# Substitutions in a minibinder against a cysteine methyltransferase

The target is a cysteine methyltransferase from Actinomycetes.

Target sequence: MVTGPDLSAEDARERYVESVLTVVEQVPPGRVTSYGAIAGVVGSGPRRVGNVLARHGAPVPWWRVVRADGSLPPSHEENARPHYLDEGTPLRSTGAVDMPAAFWDPETRE

Starting binder sequence: LSKFDKKLLRKVFEEFMEVVEDYGLEPGPDVDEKKIAHFVSIGGEYSDADSAEIGRDFYEIYKQPNPRKRFREAVA

Modelled complex:
């Protein structure tokens, strides 16, 4: 039986994508985590996490994943704000997420 | 590129190359300067303005054969 191109590599990428999305789905409403925190749990760099969300993040609460300072990349800020208001996510006066108040650590789940 | 810390810049460039190689991305249709700038900004180490500058330079390097070699030459 001829399998597709390097099934081992494709399987690993699919498992990686699933692991990232699974962590994002666990973030409670009104809380956020960071790209770096997810990367620490799944064993990667933060930019690869960001790529997963850009490609596959539509069905998960992607707005609950932010940069370490509580900001989103500019293209996402406007679309994220209604979600933060709905969920009661603590925000700074700048509009960025108040990370000390909102941060949920995916390793400890707190 | 000369104004940025070279160790950090190399780490970021390798993160970029890993993604483009893993997904088989090509300059132009898949990846442009703005997409690279956005990607660079994810880590939070650079301002949006610095990310845009890095994005332009990474794109010019990425367009060339042997981008890793070109990057090493550019930051030497």
């Amino acid at each position: 039986m001829v399998t597709g191109p390097d099934l081992s590599a494709e399987d690993a990428r699919e498992r990686y994508v699933e692991s990232v999305l699974t962590v994002v789905e666990q973030v409670p409403p009104g809380r956020v985590t960071s790209y770096g925190a997810i990367a620490g749990v799944v064993g990667s760099g933060p930019r690869r996490v960001g790529n997963v969300l850009a490609r596959h993040g539509a069905p998960v609460p992607w707005w609950r994943v932010v940069r370490a300072d509580g900001s989103l990349p500019p293209s996402h800020e406007e679309n994220a704000r209604p979600h933060y208001l709905d969920e009661g996510t603590p925000l700074r006066s700048t509009g960025a997420v108040d990370m000390p108040a909102a941060f949920w650590d995916p390793e400890t789940r707190e | 590129l000369s104004k940025f810390d070279k160790k950090l810049l190399r780490k970021v460039f390798e993160e970029f190359m890993e993604v483009v190689e893993d997904y088989g991305l090509e300059p132009g249709p898949d990846v442009d300067e703005k997409k690279i700038a956005h990607f660079v900004s994810i880590g939070g180490e650079y301002s949006d303005a610095d990310s845009a500058e890095i994005g332009r330079d990474f794109y010019e390097i990425y367009k060339q054969p042997n981008p890793r070699k070109r990057f090493r030459e550019a930051v030497a």

All structures and binding effects described here come from computation, not measurement.

## Step 1: Y23L and G43R

Binder Y23, in helix 1, rests against target R13 and R55, while G43, in helix 2, grazes target P46 and R47. If the reference (the best design so far, initially the starting binder) acquires both substitutions, which way does binding move?

Prediction: Sharply downward. No reliable pose emerges. Losing the aromatic ring could hurt, as could placing an arginine near target R47.

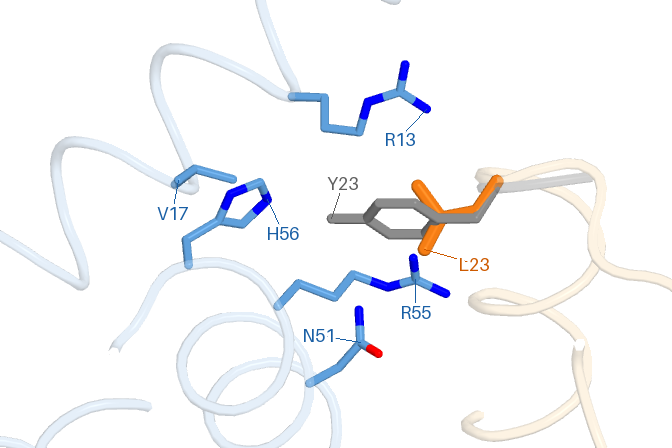
Y23L overlaid on the reference pose near target R13 and R55, with the old side chain gray, the new one orange and target residues blue. Only one of the repeated predictions is pictured each time, with dashes for its possible hydrogen bonds; the description keeps to bonds found in a majority of the models.

## Step 2: V19D and L25Q

Binder V19, in helix 1, packs against target R48 and N51; loop residue L25 brushes target R55. Which direction does binding take with this pair?

Prediction: Downward. The binder cannot be placed with confidence. Aspartate may be a poor replacement for valine's nonpolar packing, even beside an arginine, though L25Q could also contribute.

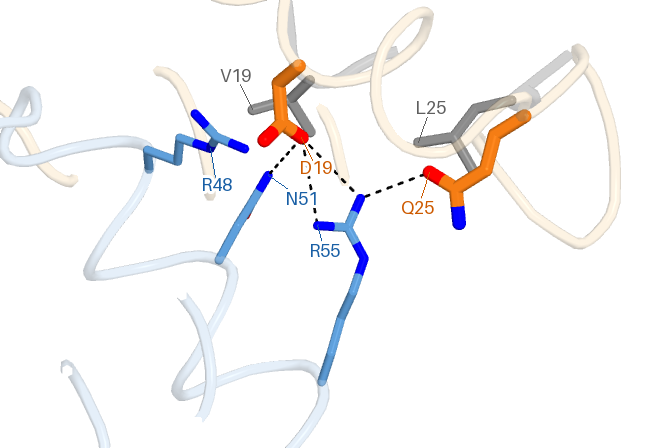
V19D and L25Q with target R48, N51 and R55.

## Step 3: S41T

Binder S41, in helix 2, hydrogen-bonds to target R67. Does threonine make this a better or a worse binder?

Prediction: Neither; it stays comparable, and S41T is not kept. Threonine also has a hydroxyl and preserves the bond, which probably explains the tolerance. Binder F39 loses its backbone hydrogen bond to target R47.

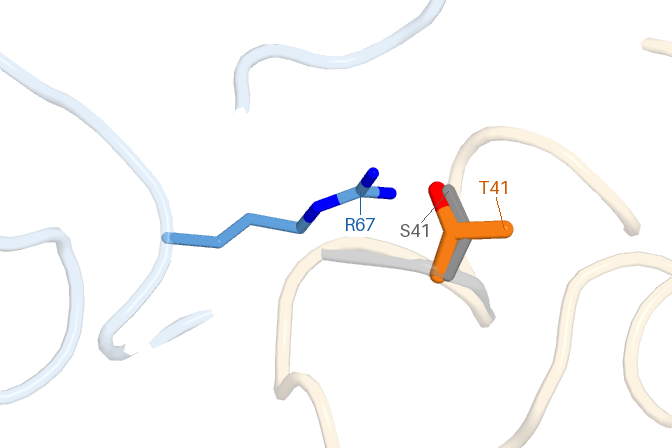
S41T with target R67.

## Step 4: V40R

The backbone of binder V40, in helix 2, hydrogen-bonds to target R47. If V40R is the only difference from the reference, does binding remain the same?

Prediction: No, it decreases greatly. The bound arrangement becomes uncertain. A long, positive side chain plausibly disturbs local packing or repels the target's arginines.

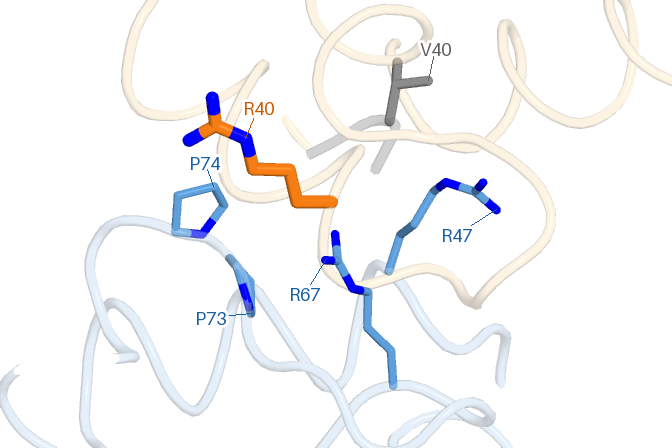
V40R overlaid on the reference pose, with target R47, R67, P73 and P74.

## Step 5: D22Q

Binder D22, in helix 1, forms salt bridges with target R13 and R48, plus a backbone hydrogen bond to R13. What happens to binding with glutamine here?

Prediction: It is roughly unchanged, and D22 stays. Q22 simply packs against R13, suggesting that those polar contacts are dispensable. Binder I42 gains contact with target G50, while binder E15 and Y23 lose packing against target R47 and R13, respectively.

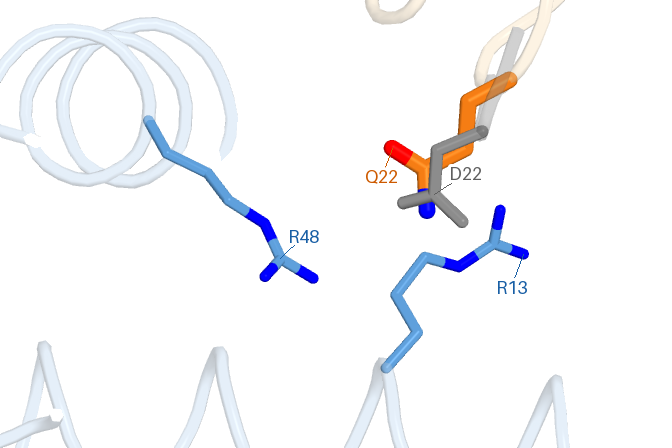
D22Q with target R13 and R48.

## Step 6: V12D and E45L

Binder V12, in helix 1, lies against target R47, and binder loop residue E45 forms a salt bridge with the same arginine. Supposing the reference takes both substitutions, where does binding go?

Prediction: Far downward, most likely. No dependable pose is found. Swapping the nonpolar and acidic roles may leave R47 poorly matched at both positions.

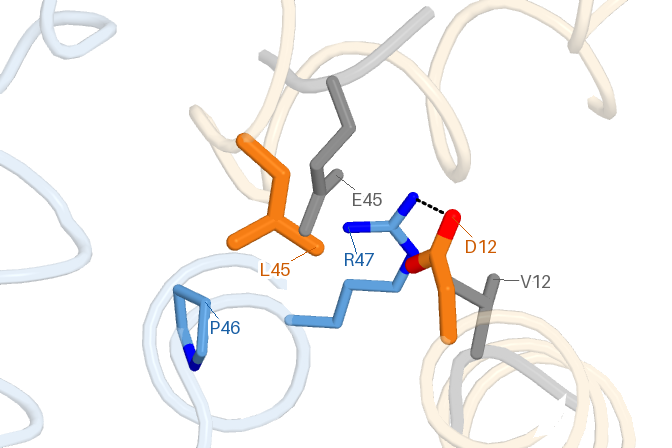
V12D and E45L with target P46 and R47.

## Step 7: P29E

Binder P29 sits in a loop and makes no consistent target contact. Which way does binding move with glutamate?

Prediction: Upward, so P29E joins the reference. E29 also lacks a steady contact. Binder H38 and D48 gain packing against target H76 and P74, respectively. However, binder K11 approaches the like-charged target R47, E15 stops packing against that arginine, and S41 loses its bond to target R67. The benefit may be indirect, through loop shape or added negative charge toward an arginine-rich site.

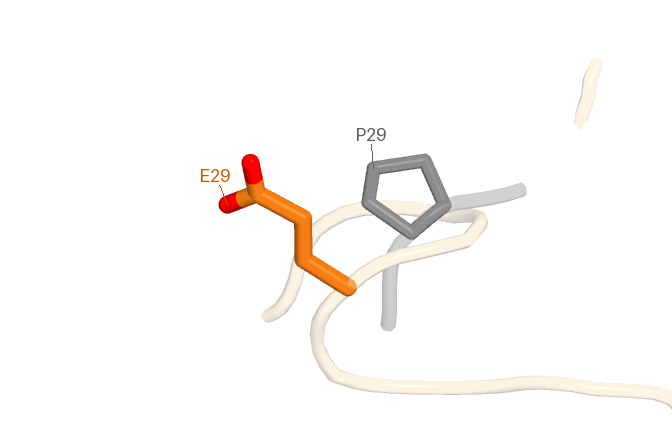
P29E, with no target residue close enough to draw.

## Step 8: E45D and D57E

Binder E45 pairs with target R47, whereas D57, in helix 3, has no regular target partner. Do these substitutions yield a better or a worse binder?

Prediction: Neither, and the reference stands. D45 retains the salt bridge, suggesting that either acid can reach R47.

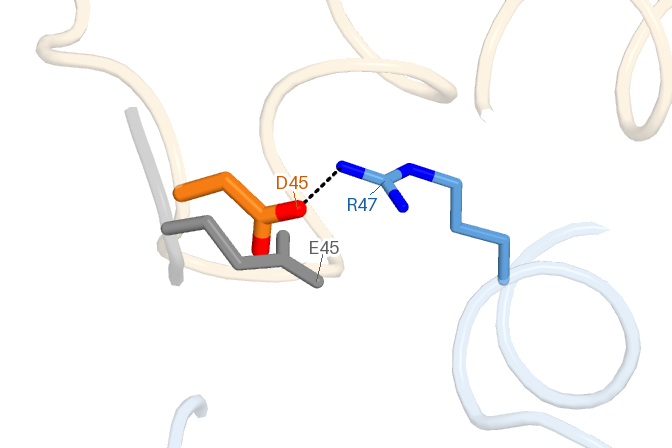
E45D with target R47.

## Step 9: I42R and R68K

Binder I42, in helix 2, nestles against target Y35, P46, R47 and G50. Binder R68, in helix 4, makes no lasting target contact. With only these two changed, does binding hold steady?

Prediction: No, it falls steeply. There is no trustworthy pose to inspect. Forcing a positive charge into isoleucine's packing site seems the likelier cause, although it is not tested alone.

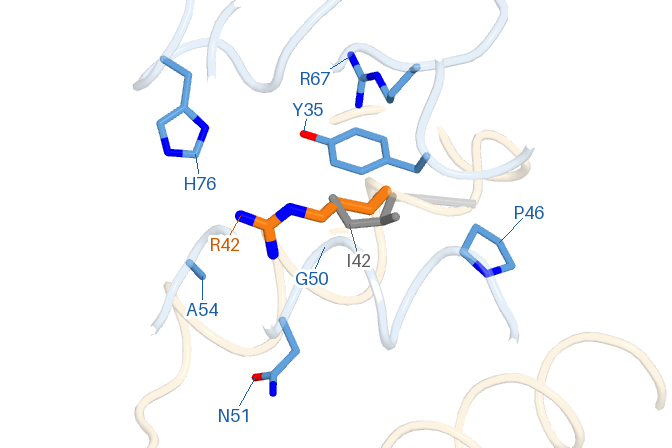
I42R with target Y35, P46, G50 and R67.

## Step 10: Y23L and I42Q

Binder Y23 contacts target R13 and R55, and binder I42 covers the patch around target Y35 and P46. What happens to binding when both are replaced?

Prediction: It gets much weaker. The binder's placement is unresolved. Losing an aromatic ring and making I42 polar may undermine two packing sites at once.

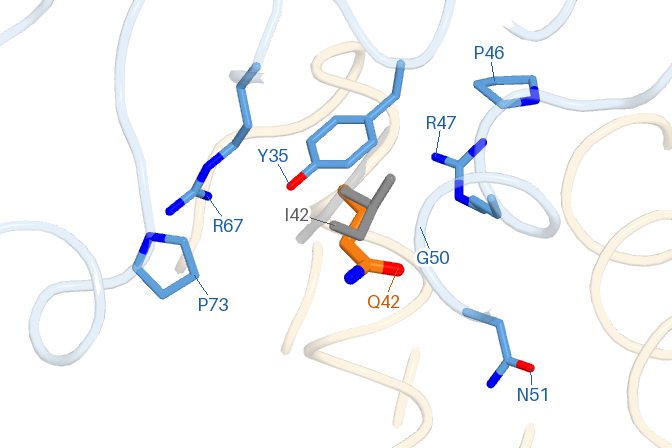
I42Q with target Y35, P46, R47 and G50.

## Step 11: D48M

Binder D48, in helix 3, forms a salt bridge with target R67 and touches target P74. If the reference acquires methionine here, which way does binding shift?

Prediction: Downward, most likely. M48 only skims target R67 and P73. A neutral side chain cannot replace the salt bridge, which probably accounts for the decline.

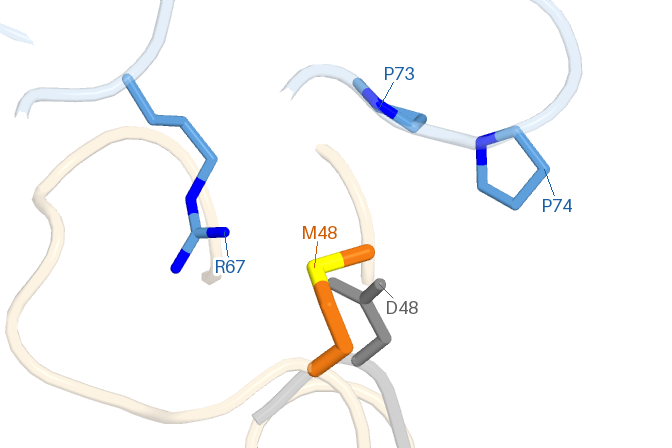
D48M with target R67, P73 and P74.

## Step 12: H38E and S51A

Binder H38, in helix 2, packs against target P73 and H76 and hydrogen-bonds to target S75. Binder S51, in helix 3, has no stable target contact. In which direction does this pair move binding?

Prediction: Upward, and both are carried forward. E38 keeps the P73 and S75 contacts. Binder S41 regains its bond to target R67, while F39 loses its backbone bond to target R47. Extra negative charge may help, as may alanine's preference for helices.

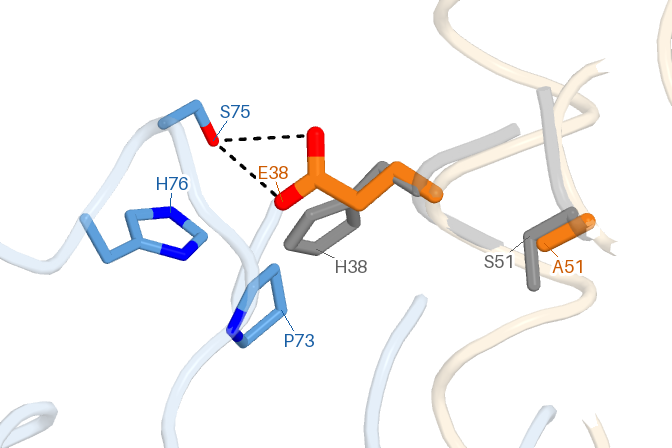
H38E and S51A with target P73, S75 and H76.

## Step 13: E15Y and G43D

Binder E15, in helix 1, forms a salt bridge with target R47, which binder G43 lightly touches. Is the binder better or worse with these substitutions?

Prediction: Much worse. No convincing complex is obtained. Tyrosine cannot supply the salt bridge, and aspartate may not fit where glycine sits.

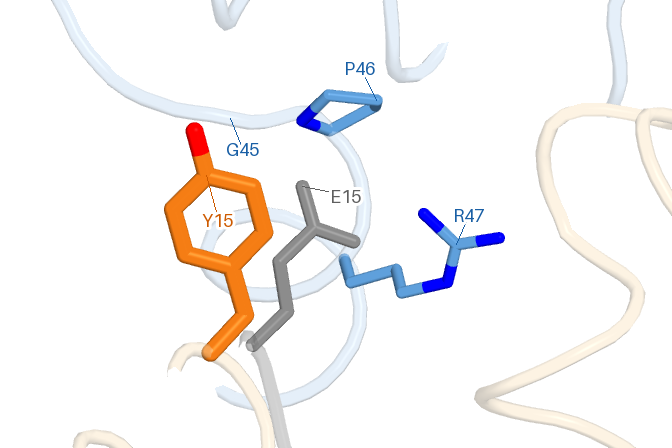
E15Y with target G45, P46 and R47.

## Step 14: S2G and V20A

Neither binder S2, in a loop, nor V20, in helix 1, consistently touches the target. If these are the only changes, does binding stay the same?

Prediction: No, it increases, and both enter the reference. The new residues make no steady target contacts either, so the interface offers no explanation.

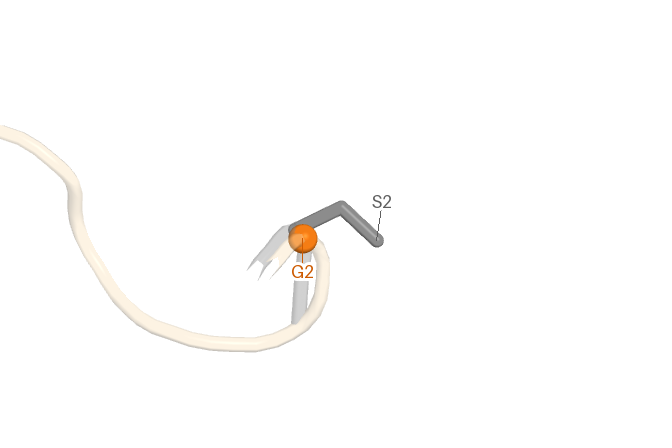
S2G, with no target residue near enough to show.

## Step 15: S41A and E45N

Binder S41 hydrogen-bonds to target R67, and binder E45 pairs with target R47. What becomes of binding with alanine and asparagine in their places?

Prediction: It weakens greatly. A41 scarcely reaches R67, and N45 offers R47 a hydrogen bond instead of a salt bridge. Binder D22 also loses its backbone bond to target R13, and E38 its packing against target P73. Loosening the hold on both R47 and R67 is a plausible cause.

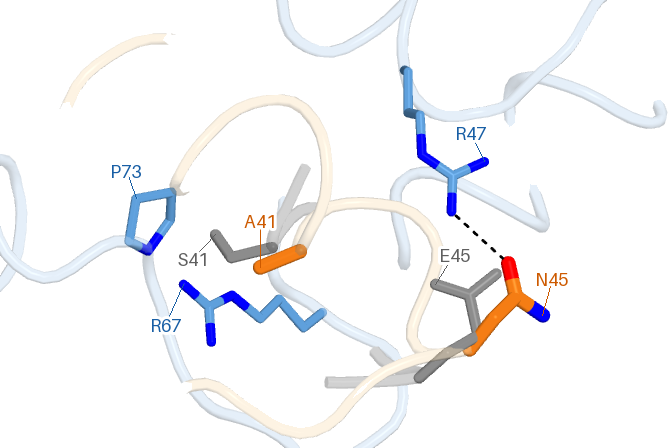
E45N and S41A with target R47, R67 and P73.

## Step 16: Y23I and S41Q

Binder Y23 leans on target R13 and R55, while binder S41 bonds to target R67. Should the reference take this pair, where does binding head?

Prediction: Steeply downward. I23 retains only R55, and Q41 touches R67 without a hydrogen bond. Binder D48 loses its salt bridge to R67, and D22 its backbone bond to R13. New contacts from binder E15 to target G45 and R47, and from binder E18 to target R48, apparently cannot compensate.

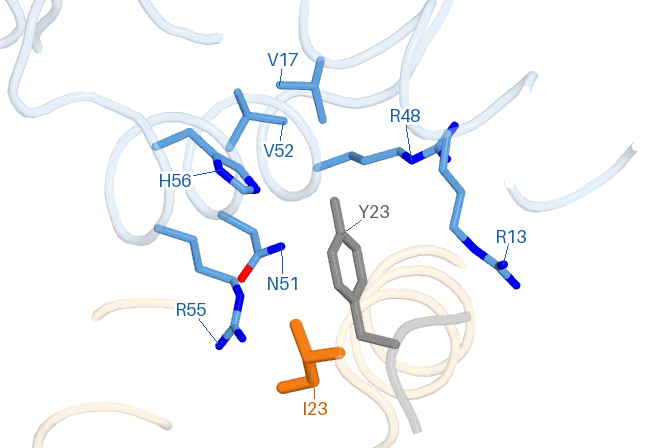
Y23I with target R13, V17, R48 and R55.

## Step 17: G43Y

Binder G43 makes only glancing contact with target R47. Which way does binding move with tyrosine?

Prediction: Far downward. No pose is assigned with confidence. This lone substitution suggests that helix 2 approaches the target too closely here to admit a bulky ring.

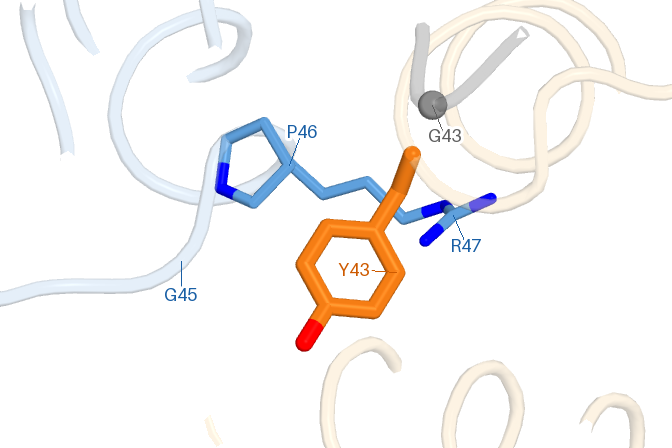
G43Y overlaid on the reference pose, with target G45, P46 and R47.

## Step 18: D22E and Y23E

Binder D22 forms salt bridges with target R13 and R48, and its neighbor Y23 packs against target R13 and R55. Do two glutamates make a better or a worse binder?

Prediction: A worse binder. E22 keeps both salt bridges but not the backbone bond to R13. E23 gains a salt bridge to R55 and a hydrogen bond to target N51, yet leaves R13. Aromatic packing may be worth more here than another charge pair.

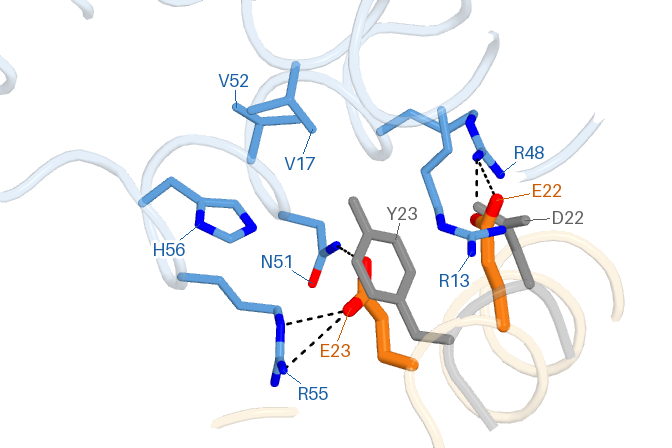
Y23E and D22E with target R13, R48, N51 and R55.

## Step 19: K11R and Y23F

Binder K11, in helix 1, has no persistent target contact, while Y23 lies against target R13 and R55. With just these two substitutions, does binding remain level?

Prediction: No, it increases, and both are kept. Binder R11 has no steady partner, but F23 packs against target R13, V17 and R48. Target R55 now meets binder L25 and forms a salt bridge with binder D30. Removing the hydroxyl may let the ring settle into a more nonpolar spot, though K11R could contribute.

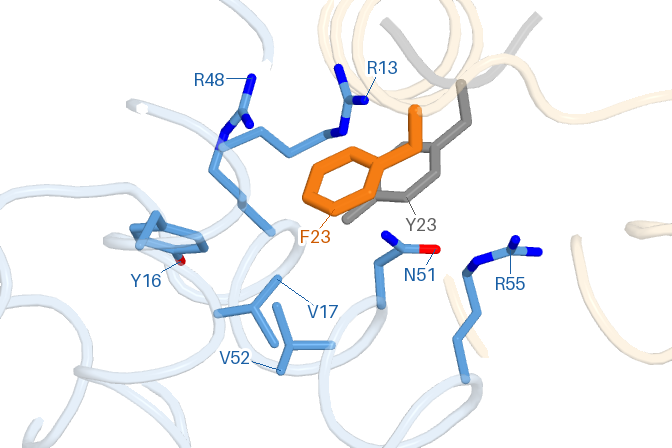
Y23F with target R13, V17, R48 and R55.

## The resulting design

The best design overall carries S2G, K11R, V20A, Y23F, P29E, H38E and S51A. It is predicted to bind far better than the starting binder, with a confidently modelled interface.

Final sequence: LGKFDKKLLRRVFEEFMEVAEDFGLEPGEDVDEKKIAEFVSIGGEYSDADAAEIGRDFYEIYKQPNPRKRFREAVA

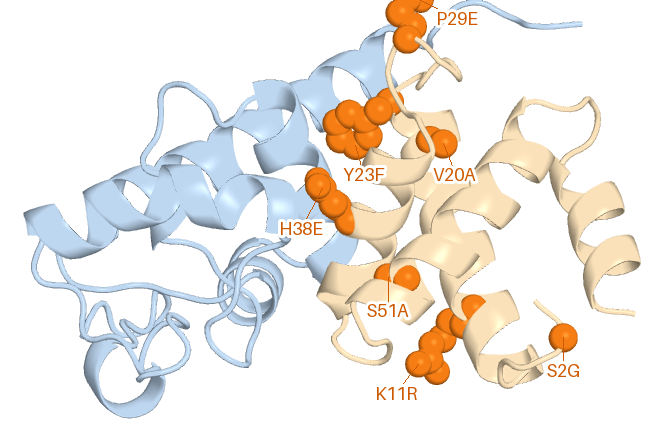
The whole final complex, with the target pale blue, the binder pale orange and side chains that differ from the start as orange spheres.

## What this target wants from a binder

The predictions favor well-placed acids combined with nonpolar packing against this arginine-rich surface. Target R47 is the hub: binder E15 and E45 supply salt bridges, V12, F39 and I42 pack against it, and the F39 and V40 backbones provide hydrogen bonds. Either acid appears to serve at binder position 45. The better designs keep hydrophobic I42, which also covers target Y35 and P46, and glycine at 43.

Around target R67 and P73 to S75, the predictions favor a small hydroxyl side chain at binder position 41 and an acid at 48, and they accommodate glutamate at 38. Toward target R13 and R48, they favor valine at binder position 19 and an aromatic ring at 23, while 22 tolerates glutamine. Binder L25 and D30 engage target R55. Positions without direct contacts also deserve attention, as P29E shows.

The predictions argue against arginine at binder position 40, bulk at 43 and losing the acid at 48. Paired substitutions also suggest avoiding polar or charged residues at 42, nonaromatic residues at 23, and removal of the acids around target R47. Extra negative charge appears useful only where it leaves the key packing intact.